Our target is a bacterial PqqD family protein.

Target sequence: MEVNLNPTEARVNIPGDVLFHELDGEAVLLNLQTGKYFGLDPMGTRIWQYLVEYGSPGTVYNKLLEEYDVDAERLRADLLALVDQLEAHGLIRLDPSLDNHESKA

Starting binder: QAELAFEYIIIDFLVTLLRRLKKMAESGEIEERPTKHMRYFSPPTKGELKQFLSKLKNYLRNNPNASPKERRRIERIIKNLEKRLAQ

The structures and binding effects we discuss are all computed estimates, which experiments would have to confirm.

## Variant 1: a loop lysine

We begin with p.Lys36Pro, in a binder loop where the lysine forms a salt bridge with target Asp78. This likely makes the binder neither tighter nor looser than the starting design, which remains our running best. Proline only grazes the target, but binder His37 now hydrogen-bonds to Asp78, perhaps making up for the lost bridge.

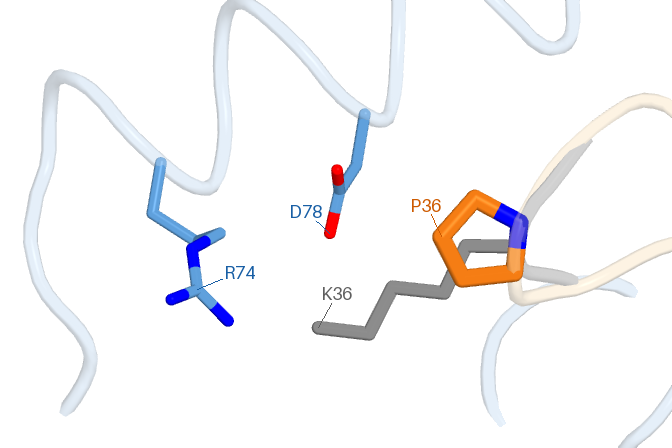
Here is p.Lys36Pro near target Arg74 and Asp78, with the old side chain gray, the new one orange and the target's residues blue. Only one of the repeated predictions is pictured each time, with dashes for its possible hydrogen bonds; the text follows the consensus of the predictions, so the two can differ.

## Variant 2: two aromatic rings

Next come p.Phe13Leu, in the first helix against target Leu30, and p.Tyr40Ile, in the binder's strand against target Lys36 and Phe38. With these, the binder is predicted to grip the target worse. Leu13 has no lasting contact, while Ile40 keeps Phe38 and trades Lys36 for His89. Smaller side chains may cover these surfaces less well, though either could be responsible.

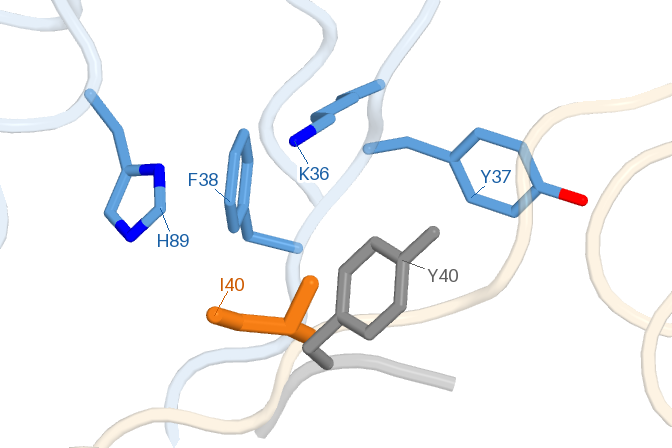
This is p.Tyr40Ile with target Lys36, Tyr37, Phe38 and His89.

## Variant 3: two polar residues

In p.Thr35Tyr, we replace a loop residue resting on target Ala81, Leu82 and Gln85. Alongside it, p.Asn80Ser changes a third-helix residue touching target Leu32. The computed result is a loss in affinity. Ser80 still meets Leu32, but Tyr35 gives up Leu82, and binder Pro34 leaves Gln85. The ring may be too bulky to sit close against the target's helix.

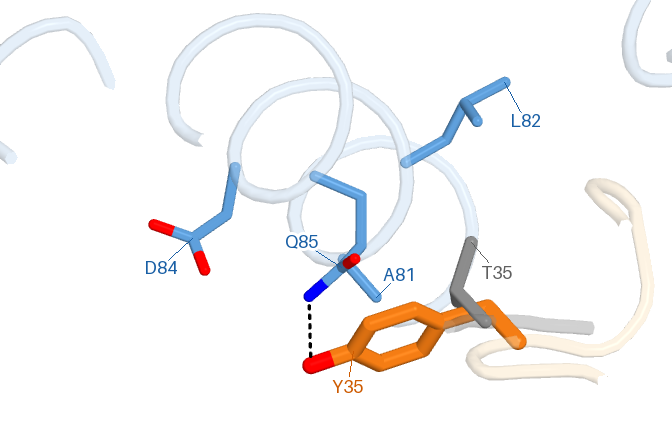
We see p.Thr35Tyr beside target Ala81, Leu82 and Gln85.

## Variant 4: the loop histidine

Now take p.His37Leu. This binder histidine lies against target Asp41, Met43 and Gly44, hydrogen-bonding to Asp41 through both backbone and side chain. Under this variant, we expect the interaction to be disfavoured. Leucine keeps the backbone bond and reaches target Leu82, but its side chain cannot hydrogen-bond. That polar link probably matters more than extra hydrophobic contact.

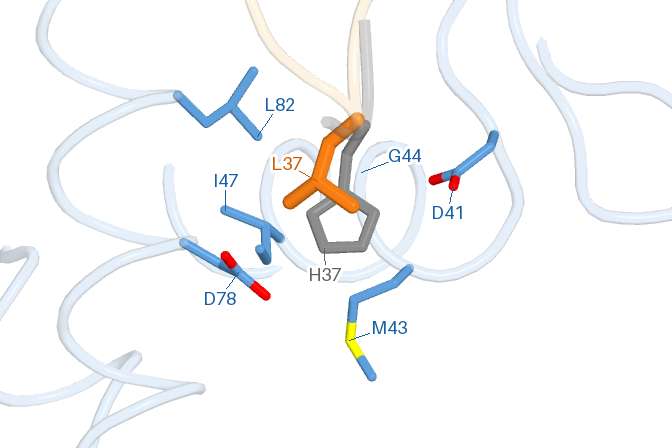
Around p.His37Leu are target Asp41, Met43, Gly44 and Leu82.

## Variant 5: near the binder's end

With p.Arg84Gln, we change a third-helix arginine that hydrogen-bonds to the backbone of target Thr34 and leans on Gly35. For binding, the replacement is modelled as neutral. Glutamine hydrogen-bonds to target Tyr37 instead, so the positive charge seems dispensable.

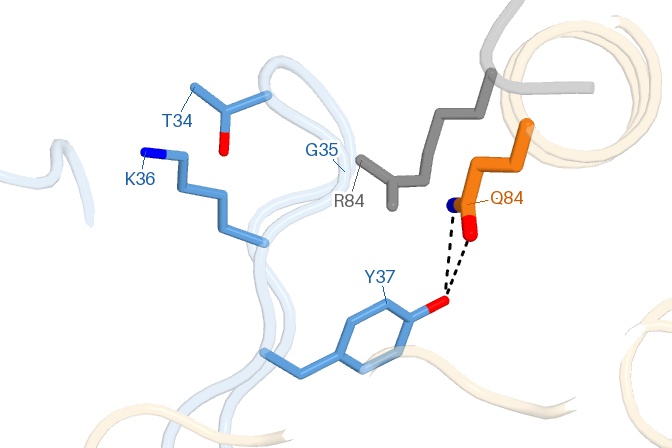
This view shows p.Arg84Gln with target Thr34, Gly35 and Tyr37.

## Variant 6: helix and loop

Here p.Ile11Ala shortens a first-helix residue touching target His21, and p.Lys36Met removes the charge paired with target Asp78. The pair likely leaves binding as tight as in the running best. Alanine still reaches His21, and binder Val15 joins it. Met36 makes only glancing contact, but binder His37 again picks up Asp78. Neighbours appear to cover for both replacements.

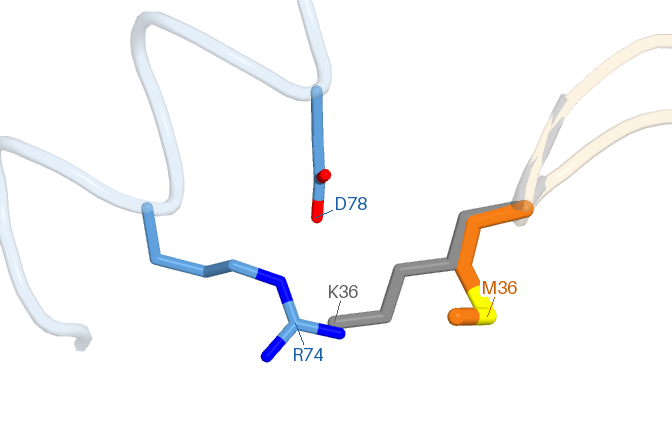
Here p.Lys36Met is drawn with target Arg74 and Asp78.

## Variant 7: two longer side chains

We combine p.Leu21Met, where the first helix meets target Gly39, with p.Lys36Arg, at the bridge to target Asp78. This binder is predicted to grip about the same. Met21 just brushes target Tyr37, and binder His37 bonds to Asp78. Arg36 keeps the bridge but lies near the like charge of target Arg74, which may explain why a positive charge earns little here.

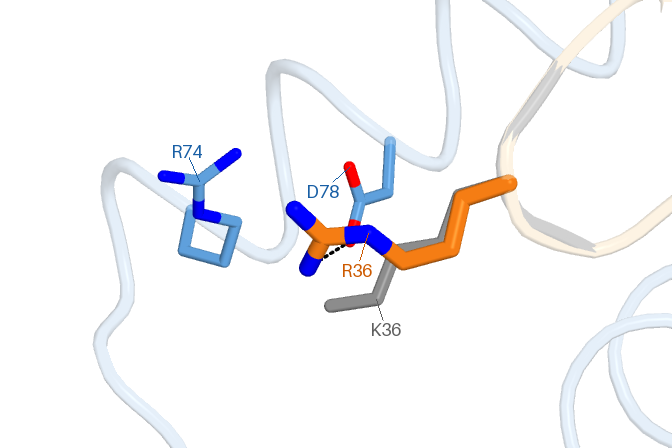
We see p.Lys36Arg alongside target Arg74 and Asp78.

## Variant 8: two helix leucines

Consider p.Leu14Tyr with p.Leu21Pro. Binder Leu14 nestles among target Leu19, Phe20, His21, Val28 and Leu30, while Leu21 touches target Gly39. The prediction is a loss in affinity. Tyr14 retains only Val28 and Leu30, and Pro21 has no stable contact. Tyrosine may fit poorly, and proline, lacking a backbone NH, may distort the helix; we cannot separate the two.

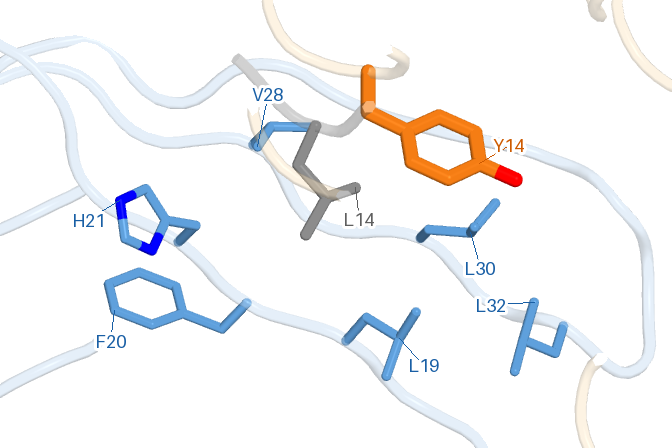
This is p.Leu14Tyr among target Leu19, Phe20, His21, Val28 and Leu30.

## Variant 9: tryptophan and arginine

Next, p.Phe13Trp enlarges the ring on target Leu30, and p.Thr35Arg replaces the threonine on target Ala81, Leu82 and Gln85. Interaction with the target is expected to be disfavoured. Trp13 keeps Leu30, but Arg35 finds no steady partner, and binder Lys36 loses its bridge. As with tyrosine, a large residue at 35 may unsettle the loop, though both variants carry a second replacement.

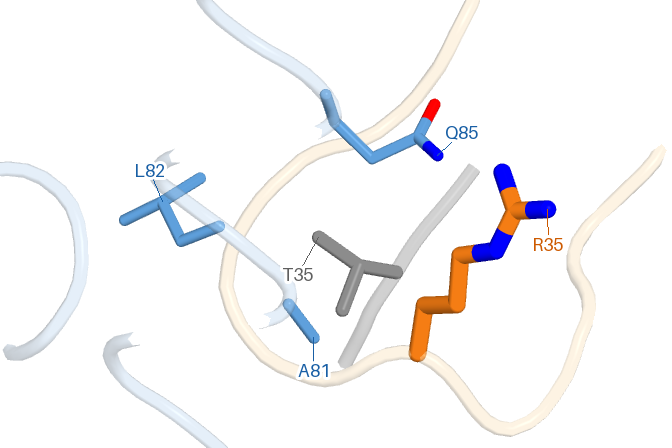
Here is p.Thr35Arg near target Ala81, Leu82 and Gln85.

## Variant 10: first and third helices

We pair p.Ile11Thr, against target His21, with p.Asn80Arg, against target Leu32. Together they are computed to be neutral for binding, so neither is kept. Both contacts survive, and Arg80 adds a salt bridge to target Asp17. Either the bridge is worth little here, or the threonine offsets it.

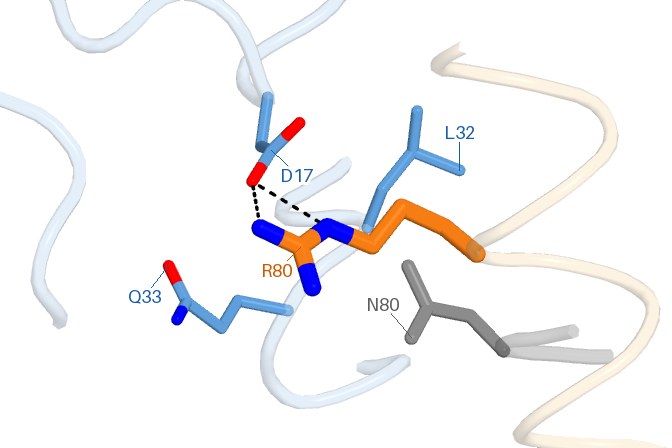
This view places p.Asn80Arg beside target Asp17 and Leu32.

## Variant 11: helix and strand

Now p.Leu14Ser changes the leucine in the patch around target Val28 and Leu30, and p.Arg39Phe changes a strand residue whose backbone bonds to target Gly39. These likely make a looser binder than the running best. Phe39 preserves that bond and rests on target Gly39 and Asp41, but Ser14 touches only target His21. Lost hydrophobic packing is the plausible cause.

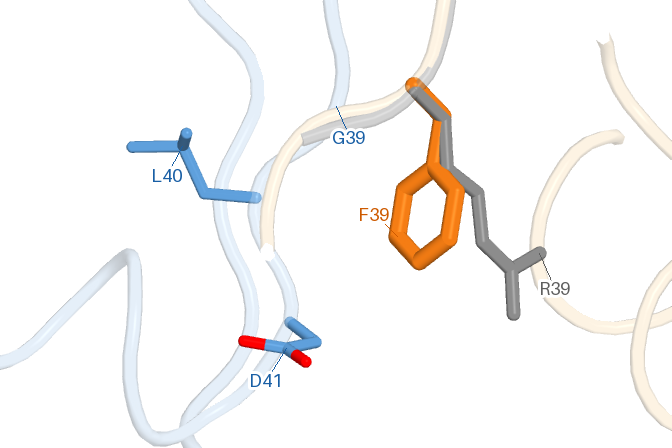
We see p.Arg39Phe with target Gly39, Leu40 and Asp41.

## Variant 12: adding rings

In p.Ile10Phe, the original first-helix residue touches target Leu19; in p.Arg84Tyr, it bonds to the backbone of target Thr34. With both, the modelled grip is worse. Phe10 keeps Leu19, while Tyr84 lies on target Thr34 and Gly35 without the hydrogen bond. Glutamine also gave up that bond at no apparent cost, so ring bulk at either site may be the trouble.

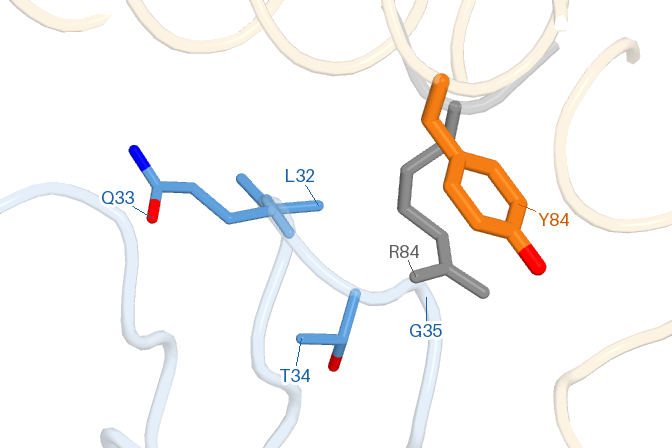
Here is p.Arg84Tyr near target Thr34 and Gly35, with the old binder laid onto the new pose.

## Variant 13: position 13 alone

We make p.Phe13Val by itself, replacing the ring on target Leu30. The calculation gives a loss in affinity. Valine, like leucine earlier, holds no steady contact. With nothing else replaced, this suggests that position 13 needs enough reach to cover Leu30.

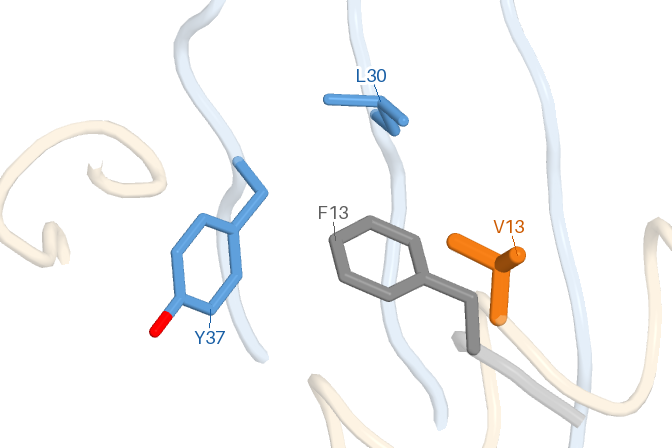
This is p.Phe13Val with target Leu30 and Tyr37.

## Variant 14: position 84 alone

With p.Arg84Ser, we shorten the side chain that meets target Thr34 and Gly35. The interaction is predicted to be unaffected. Serine scarcely reaches Gly35 and makes no substitute hydrogen bond, so the arginine's bond probably contributes little.

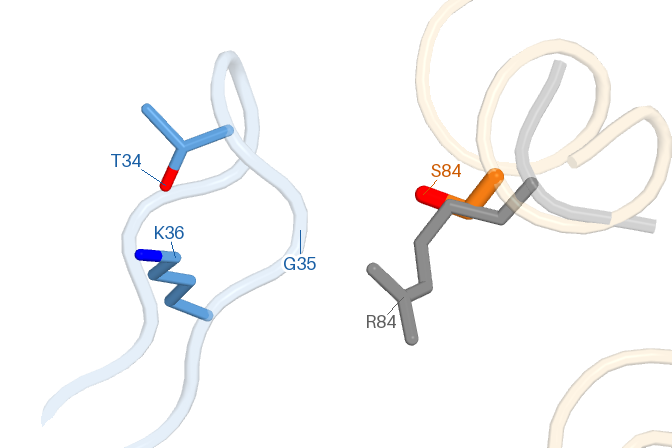
We see p.Arg84Ser near target Thr34, Gly35 and Lys36.

## Variant 15: loop and second helix

Here p.His37Met replaces the histidine bonded to target Asp41, and p.Leu49Ile alters a second-helix residue with no regular target contact. The pair is computed to be detrimental to binding. Ile49 stays clear of the target. Met37 keeps the backbone bond and spreads onto target Ile47, Asp78 and Leu82, yet lacks the side-chain bond. As with leucine, broader packing seems a poor exchange for it.

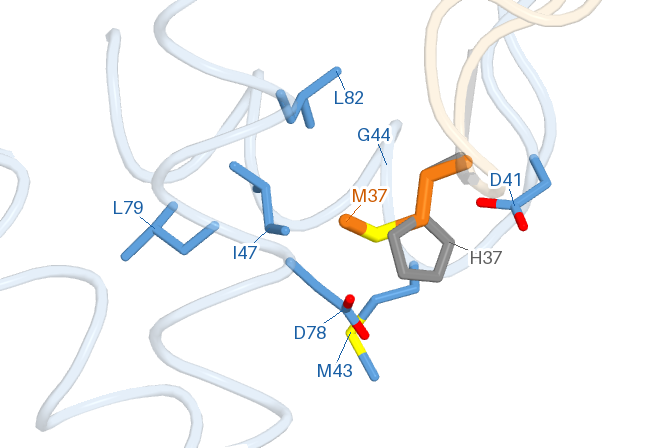
Around p.His37Met are target Asp41, Met43, Gly44, Ile47, Asp78 and Leu82.

## Variant 16: one helical turn apart

Take p.Leu14Val with p.Leu18Phe. Binder Leu14 covers target Leu19, Phe20, His21, Val28 and Leu30, while Leu18 covers His21, Leu23, Ala27 and Val28. The pair likely loosens binding relative to the running best. Val14 holds only His21 and Val28, and Phe18 trades His21 for target Glu26. Every replacement at 14 has shed contacts, suggesting that leucine fits especially well, though none comes alone.

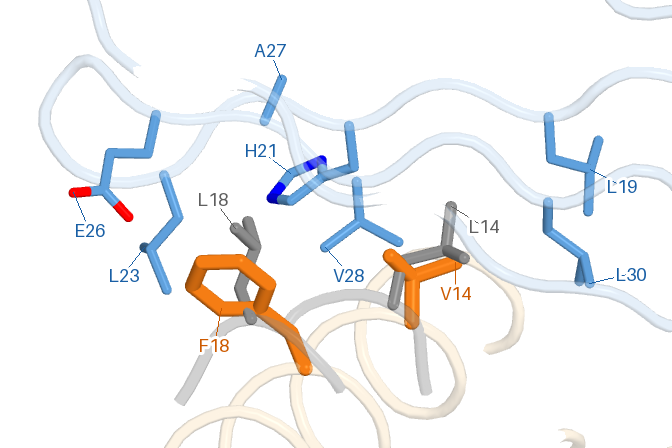
Here are p.Leu14Val and p.Leu18Phe facing target Leu19, His21, Leu23, Glu26, Val28 and Leu30.

## Variant 17: a helix arginine

Next is p.Arg20Asn, at a first-helix position with no consistent target contact. This binder is predicted to grip the target better, and it becomes the running best. Asn20 only skims target Tyr37, while binder Leu21 moves from target Gly39 onto that ring. The helix may settle more comfortably, but these small shifts do not clearly explain the gain.

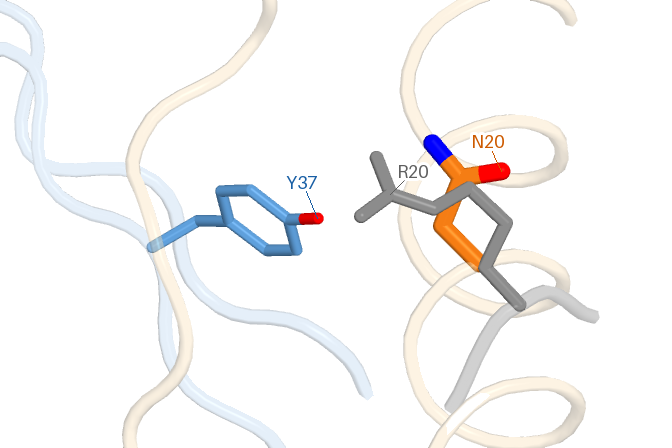
This view shows p.Arg20Asn and target Tyr37.

## Variant 18: two new charges

On that background, p.Pro43Glu replaces a loop proline grazing target Gly35 and Tyr37, and p.Asn80Arg replaces the asparagine on target Leu32. The computed result is a gain in affinity, and both join the running best. Glu43 rests against target Gly35 and Lys36, while Arg80 keeps Leu32 and bridges to target Asp17. Complementary charges may help, but Arg80 made that bridge in variant 10 without a net gain, so neither replacement gets sole credit.

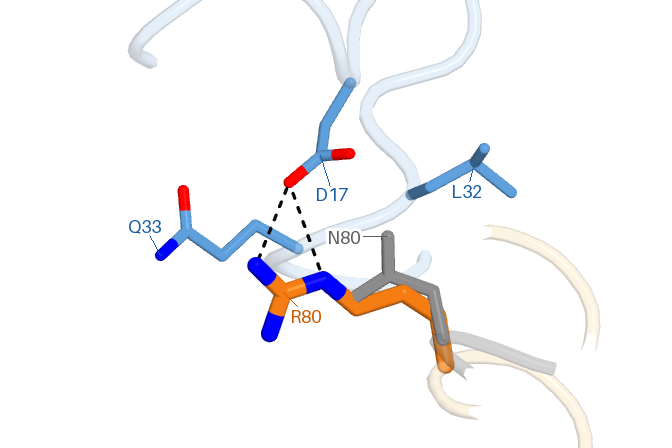
We see p.Asn80Arg with target Asp17, Leu32 and Gln33.

## Variant 19: along the strand

Now we add p.Arg39Lys and p.Phe41Glu. Binder Arg39 touches target Gly39 and bonds to its backbone, while binder Phe41 lies on target Tyr37 and Phe38. Interaction is predicted to be favoured, and we keep both.

Binder Glu41 retains Phe38 and forms a salt bridge with target Lys36. Binder Lys39 hardly meets Gly39, whose backbone bond passes to binder Tyr40, and binder Arg33 gains hydrogen bonds to target Gln85 and His89. The charge pair and the rearranged strand may both contribute.

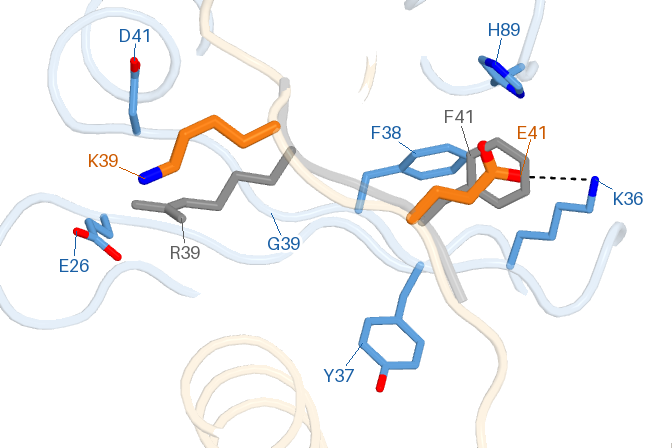
Here are p.Phe41Glu and p.Arg39Lys with target Lys36, Tyr37, Phe38, Gly39 and His89.

## What this target wants

Our overall best carries p.Arg20Asn, p.Arg39Lys, p.Phe41Glu, p.Pro43Glu and p.Asn80Arg. It has a confidently modelled interface and is predicted to bind far better than the starting design.

Final binder: QAELAFEYIIIDFLVTLLRNLKKMAESGEIEERPTKHMKYESEPTKGELKQFLSKLKNYLRNNPNASPKERRRIERIIKRLEKRLAQ

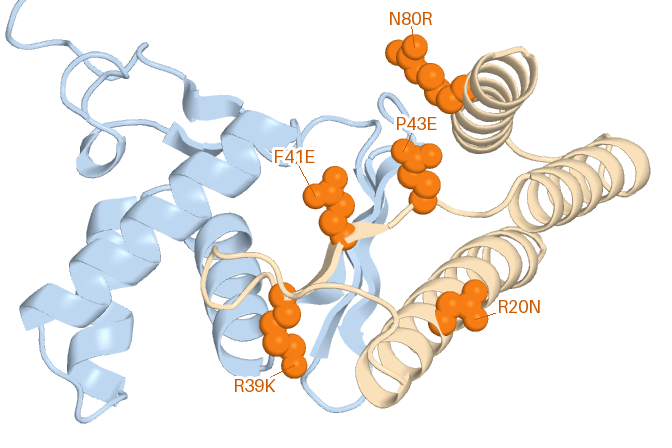
The whole final complex shows the target in pale blue and the binder in pale orange, with side chains that differ from the start as orange spheres.

So what do the predictions favour? On the binder's first helix, they favour hydrophobic side chains fitted to the target's strands: a ring at 13 that reaches Leu30, and leucines at 14 and 18 around Val28. Asparagine is preferred to arginine at 20, for unclear reasons.

In the binder's loop, they favour a compact threonine at 35 and histidine at 37, hydrogen-bonded to target Asp41, with Met38 lying against target Phe38, Leu40 and Leu82. The binder's strand pairs through its backbone with target Tyr37 and Gly39. Around this core, opposite charges appear useful, though they arrive in paired replacements: glutamates at binder 41 and 43 near target Lys36, and arginine at binder 80 near target Asp17.

Binder positions 11 and 36 look tolerant, and 84 accepts smaller polar residues. The predictions argue against shrinking 13 or swapping the histidine at 37 for a hydrophobic side chain. More tentatively, they discourage resizing 14, crowding 35, adding rings at 10 and 84 together, and putting proline inside the first helix.